Scientist: One tyrosine sits among the prolines and acidic residues of this site on an MmcQ/YjbR family DNA-binding protein.

The target is: MTPDDVAAHAESLAGVKRKGTEARPAWYVRDRLVVRLDDPNTLVVRVPLERREALVARHPETFGVPPRMEAHHKVEAYLDVADARAVREAIDLAWQMQRH

The starting nanobody is: EVQLVESGGGLVQPGGSLRLSCAASGFTISSNFMSWVRQAPGKGLEWIGRIKRGGYTDYNPSLKSLVTISRDNSKNTLYLQMNSLRAEDTATYYCAKEYEYGYPSGGEDYYAYWGQGTTVTVSS

Here is the predicted structure of the unmutated complex.
């Protein structure tokens, strides 16, 4: 999965606006973060803590939670090895959470 | 038989610099996420930074200006360069390998393998 694939999916969602820099783009709805690109292979996606462990367990190659992120409502996704459907589903969940 | 062996620790004066090494065997360092973590006496674990399988790095924001993580893939070795060392940097320094697959929580179980550590003492 590529950064352009992420951008295309995020920008297809209603009310999503691109912010951040060219090197570190981010996508927001109602001024709340949906997903950001930290580097060409690493996304950060907003996710409810109660859903995060199941998401990682279903797609352990795609998602991870480093120790410093444990208390945050976020998950990392690794585009170089990702299941692209899993990433799109996570972005959709983030959008649904943040659009309210 | 994964092994991680840290070296390069010792006594250093405040303001000094030190490079730590982590020799890896049983897996390819460049195909994995590798971290440096430290533990000061009587304190919890503090994440320093990591190098990802694509070569991108990220760092603990409080340490970012003082440390650099690199690797030599031909030697299967991870490095931590530390500069401007202070007494509060006195700790045991560990390299750690993440699981080949993502782990569902971010606790100590996040890392599949740990080295035994190398001790850095910053004292005048």
């Amino acid at each position: 999965m590529t950064p352009d694939d992420v951008a295309a999916h995020a920008e297809s969602l209603a009310g999503v606006k691109r912010k951040g820099t060219e090197a570190r783009p981010a996508w927001y709805v109602r001024d709340r973060l949906v997903v950001r690109l930290d580097d060409p292979n690493t996304l950060v996606v907003r996710v409810p803590l109660e859903r995060r462990e199941a998401l990682v367990a279903r797609h352990p190659e795609t998602f991870g939670v480093p120790p410093r992120m444990e208390a945050h409502h976020k998950v990392e996704a690794y585009l170089d090895v990702a299941d692209a459907r899993a990433v799109r589903e996570a972005i959709d969940l983030a959008w649904q959470m943040q659009r309210h | 038989e994964v092994q991680l062996v840290e070296s390069g620790g010792g006594l250093v004066q405040p303001g000094g610099s030190l490079r730590l090494s982590c020799a890896a065997s049983g897996f390819t360092i460049s195909s994995n996420f590798m971290s440096w973590v430290r533990q000061a006496p009587g304190k919890g674990l503090e994440w320093i930074g990591r190098i990802k399988r694509g070569g991108y790095t990220d760092y603990n924001p409080s340490l970012k200006s003082l440390v650099t993580i690199s690797r030599d893939n031909s030697k299967n070795t991870l490095y931590l360069q530390m500069n401007s060392l202070r007494a509060e940097d006195t700790a045991t320094y560990y390299c750690a390998k993440e699981y080949e697959y993502g782990y569902p929580s971010g606790g100590e179980d996040y890392y599949a393998y740990w080295g035994q550590g190398t001790t850095v003492t910053v004292s005048s």

What holds them together?

Colleague: That tyrosine, target Y78, meets binder F33, numbering sequentially along each chain. The binder's CDR2 loop supplies salt bridges, while CDR3 lies along target P60 to P67. Every structure and effect here comes from a prediction model, with nothing measured in a lab.

Scientist: What does R50L/G106H do in the first round?

Colleague: Predicted affinity is far lower. Binder R50 pairs with target E76, which leucine cannot do, while binder G106 only grazes the surface. The variant has no reliable pose, so blaming the lost charge is an inference.

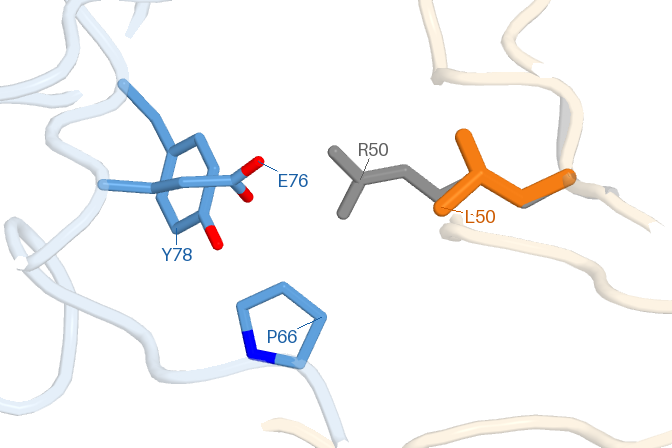
R50L overlaid on the parent pose near target E76, with the old side chain gray, the new orange and target residues blue. Each close-up shows one of several predicted models, with close polar atoms joined by dashes; some don't hold up in repeat predictions, and the text doesn't count them.

Scientist: And R50F/G102K/Y110D?

Colleague: Again predicted affinity is much lower, with no dependable pose. Besides removing that arginine, this replaces the binder ring covering target V65, P66 and P67 with a charge, probably a poor match for nonpolar surface.

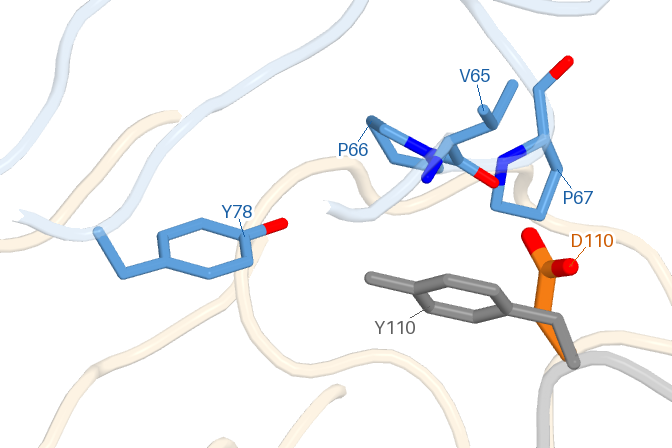
Y110D overlaid on the parent pose near target V65, P66 and P67.

Scientist: What about D58E/Y103W?

Colleague: It gives far lower predicted affinity. Binder D58 pairs with target R68, and binder Y103 brushes target V56 and V65. Larger side chains may fit badly, but the pose is too uncertain to tell.

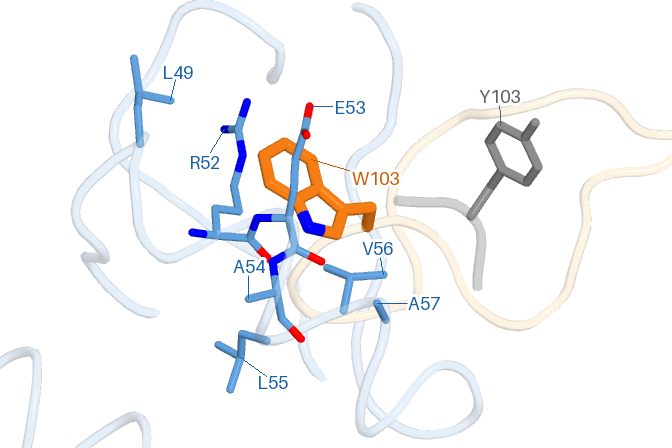
Y103W overlaid on the parent pose near target E53, V56 and A57.

Scientist: How does R50N/D58Y fare?

Colleague: Predicted affinity drops sharply, and no clear pose emerges. Both replacements are neutral, presumably forfeiting the salt bridges to target E76 and R68.

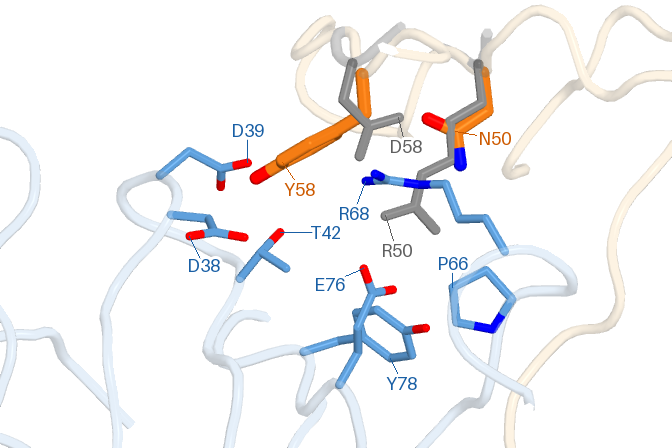
R50N/D58Y overlaid on the parent pose near target R68 and E76.

Scientist: And F33Y/G107N/Y110L?

Colleague: Much lower predicted affinity, without a trustworthy pose. The binder gains a hydroxyl near target Y78 and a side chain near target E70, and loses the ring over target P66 and P67. Any of these could be responsible.

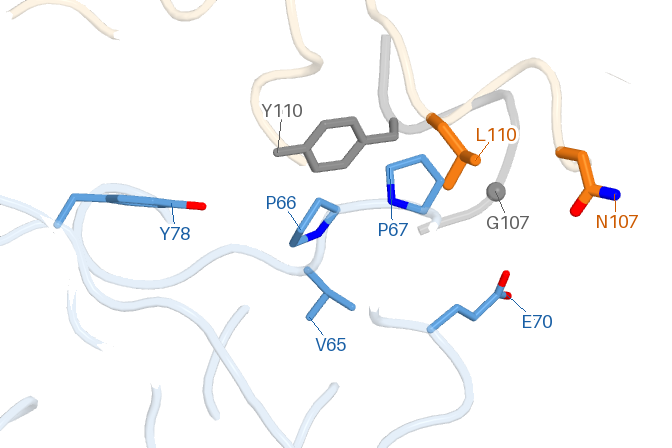
Y110L/G107N overlaid on the parent pose near target P66, P67 and E70.

Scientist: What happens with G102F/Y103L?

Colleague: Predicted affinity is lower, so the starting design remains the parent sequence. There, binder G102 makes a backbone hydrogen bond with target P60. The variant's placement is uncertain, so contacts cannot explain the loss.

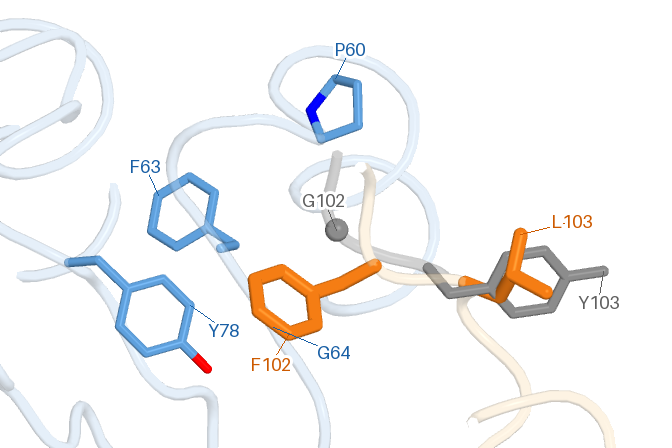
G102F/Y103L with target P60, F63, G64 and Y78.

Scientist: And Y56F/S105I?

Colleague: Predicted affinity is higher, and this becomes the parent sequence. Binder F56 rests on target D39 and P40 as tyrosine does. Where serine only skims target V65, isoleucine nestles against target E53, V56 and V65. Binder G106 and G107 also gain backbone hydrogen bonds to target V65 and E70, respectively. The added nonpolar contact is a plausible cause, though neither substitution is tested alone.

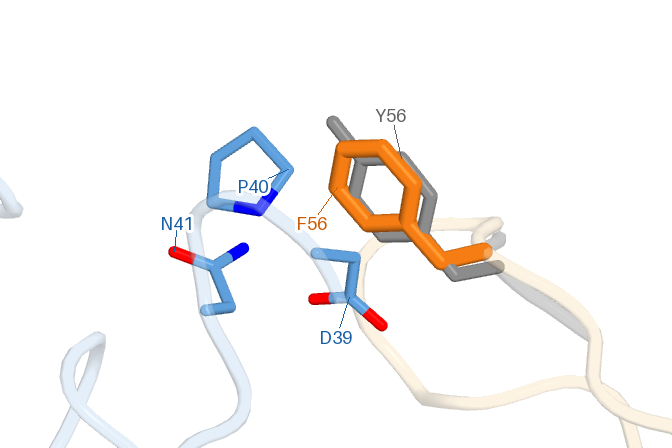
Y56F with target D39, P40 and N41.

Scientist: What does K52R/G54H/Y110L do?

Colleague: It sends predicted affinity far lower and leaves the pose unresolved. Binder K52 pairs with target D39 and hydrogen-bonds to target T42, a geometry arginine may not reproduce. Histidine adds bulk near target N41, and the binder again loses its Y110 ring.

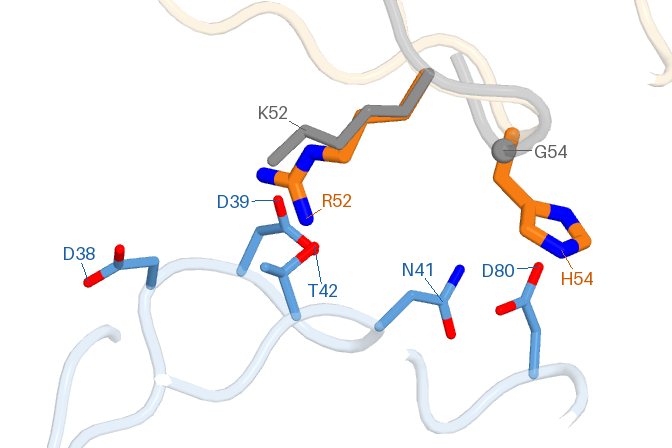
K52R/G54H overlaid on the parent pose near target D39, N41 and T42.

Scientist: And R50H/Y111V?

Colleague: Predicted affinity falls steeply, with no reliable pose. Histidine, shorter and mostly neutral, probably cannot keep the bridge to target E76, and valine may not reach target P67 as tyrosine does.

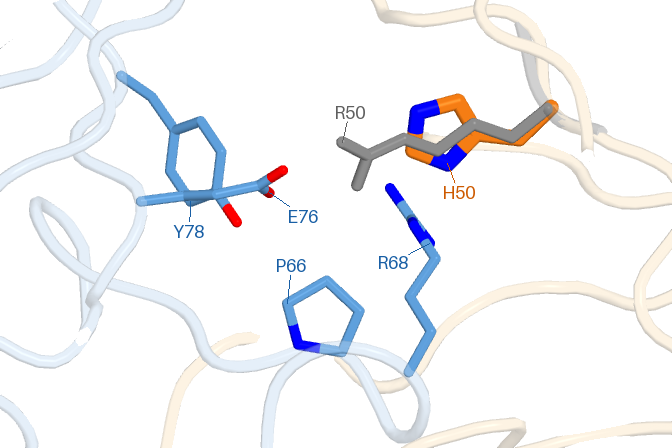
R50H overlaid on the parent pose near target R68 and E76.

Scientist: How about F56Y/G106T?

Colleague: This round lowers predicted affinity. Either ring contacts target D39 and P40. Threonine touches target E70 in place of glycine's backbone bond to target V65, and binder I105 loses its packing, suggesting that the loop shifts.

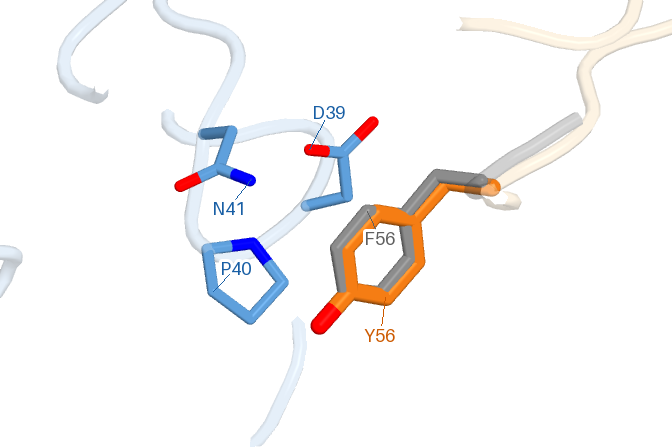
F56Y with target D39, P40 and N41.

Scientist: And F33Y/G102T?

Colleague: Predicted affinity is far lower. The hydroxyl might disturb packing against target Y78, or branched threonine might crowd target P60. Without a credible pose, both remain guesses.

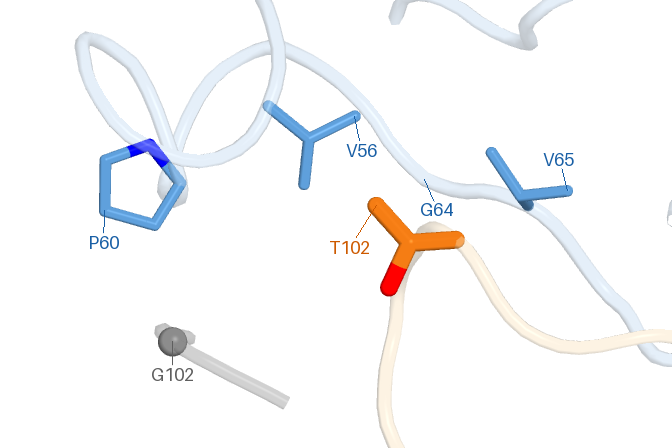
G102T overlaid on the parent pose near target V56, P60 and G64.

Scientist: What comes of G54L/F56Y/Y101L?

Colleague: Higher predicted affinity, so all three enter the parent sequence. Binder L54 lies against target N41 and D80, where glycine hardly reaches the former, and binder Y56 adds contact with target N41. These gains may outweigh the looser fit of binder L101 at target P60 and E61.

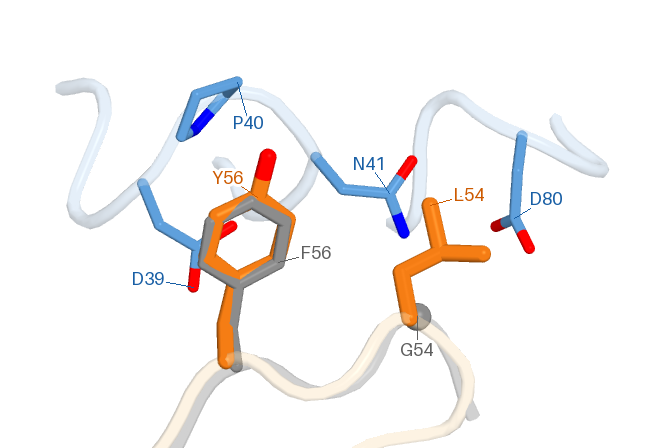
F56Y/G54L with target D39, P40, N41 and D80.

Scientist: And G102F/G106S?

Colleague: Predicted affinity comes out lower. Phenylalanine turns glancing contacts into packing against target V56, G64 and V65, with a backbone bond to target P60. However, binder position 106 loses its backbone bond to target V65, which may cost more.

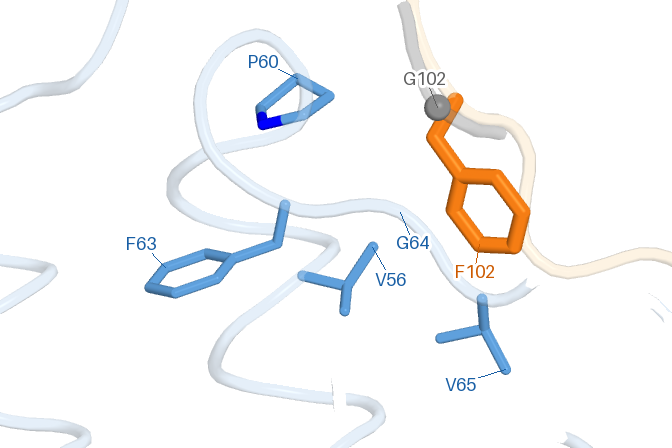
G102F with target V56, P60, G64 and V65.

Scientist: What about Y56I/G102E?

Colleague: Predicted affinity is much lower, and the pose is uncertain. The binder loses its ring against target D39, P40 and N41, and gains a charge near target V56 and F63, where burying it is probably costly.

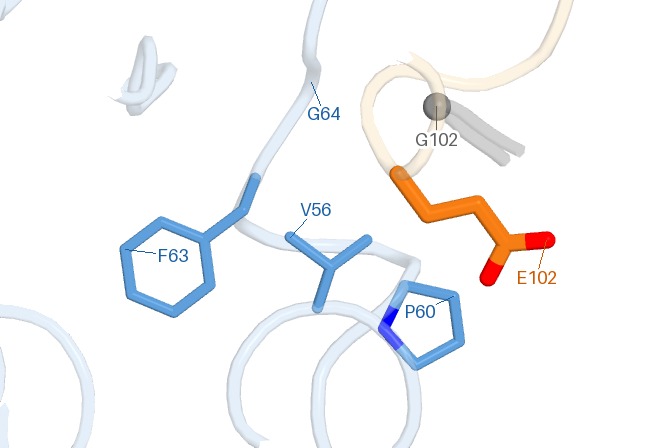
G102E overlaid on the parent pose near target V56, P60 and F63.

Scientist: And Y99R/G102F?

Colleague: Predicted affinity is higher, and both join the parent sequence. Binder F102 replaces glycine's faint contacts with packing against target F63, G64 and Y78 and a backbone bond to target P60. Binder L101 settles against target P60, binder Y103 hydrogen-bonds to target E53, and binder I105 reaches target R52. Binder position 99 makes no lasting contact before or after, but could shape the loop. Given its earlier rounds, the value of G102F seems to depend on its company.

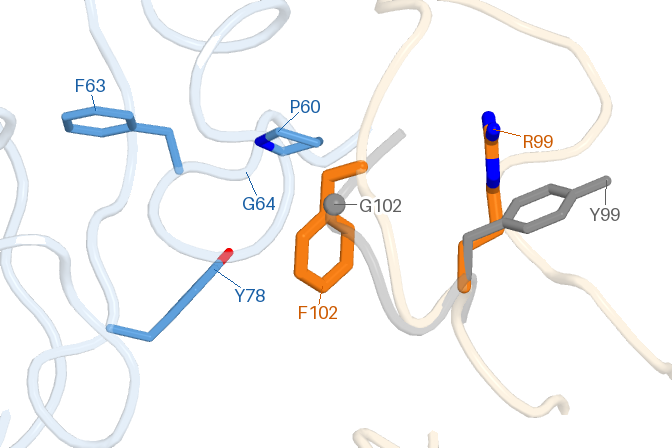
G102F/Y99R with target P60, F63, G64 and Y78.

Scientist: How does L54S/G106T do?

Colleague: Far lower in predicted affinity. Serine gives up leucine's packing against target N41, and binder R53, Y56 and L101 each lose contact too, although binder G107 gains a bond to target E70. Threonine, like glycine, only brushes that glutamate, so any harm from it may be indirect.

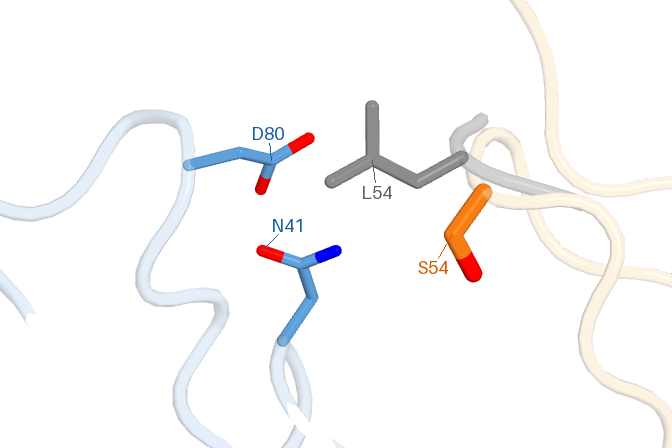
L54S with target N41 and D80.

Scientist: And Y103L/G106S?

Colleague: The loss in predicted affinity is large. Binder Y103 hydrogen-bonds to target E53 and lies along target V56 and A57, whereas leucine merely grazes the valine. Binder P104 picks up target E53, but binder I105 loses its hold on that helix, suggesting the tyrosine anchors the loop. Serine keeps glycine's light touch on target E70.

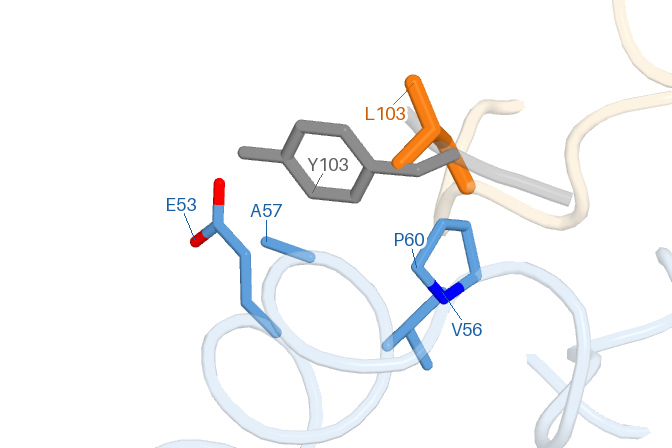
Y103L with target E53, V56 and A57.

Scientist: What does Y56F/Y103R give?

Colleague: Lower predicted affinity. Binder F56 keeps tyrosine's contacts, but arginine finds no stable partner, even with target E53 nearby. Binder F102 also loses its bond to target P60 and its contact with target Y78.

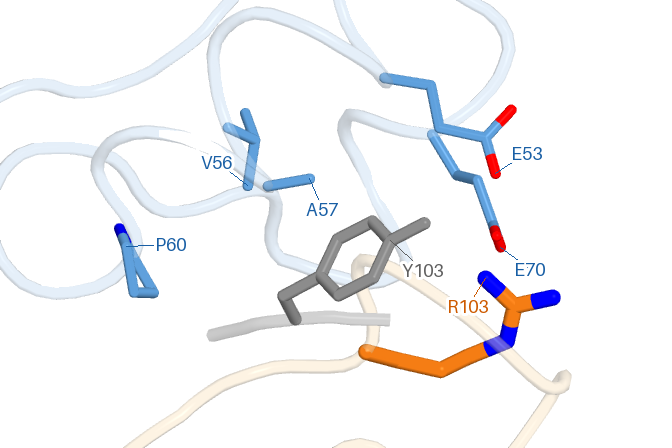
Y103R with target E53, V56 and A57.

Scientist: Which design is best overall?

Colleague: The one carrying G54L/Y99R/Y101L/G102F/S105I, with far higher predicted affinity than the start and a confidently modelled interface.

Its sequence is: EVQLVESGGGLVQPGGSLRLSCAASGFTISSNFMSWVRQAPGKGLEWIGRIKRLGYTDYNPSLKSLVTISRDNSKNTLYLQMNSLRAEDTATYYCAKERELFYPIGGEDYYAYWGQGTTVTVSS

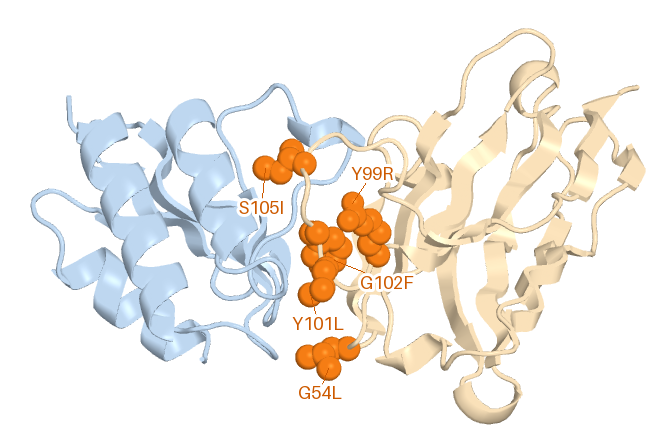
The final complex, with the target pale blue, the binder pale orange and side chains that differ from the start as orange spheres.

Scientist: So what does this target want from a binder?

Colleague: The predictions favor matched charges in CDR2: binder R50, K52, R53 and D58 facing target E76, D39, D80 and R68, respectively. Beside them, they favor leucine at binder position 54 and an aromatic ring at 56, covering target D39 to N41.

Elsewhere they favor rings and nonpolar bulk: binder F33 and F102 against target Y78, the latter accompanied by binder R99; binder Y103 and I105 along the helix bearing target E53 and V56; and binder Y110 over target P66 and P67.

They argue against disrupting the salt bridges, putting charge at binder position 102, or replacing binder Y103, G106 or Y110. Since every round combines substitutions, each single-position preference remains an inference.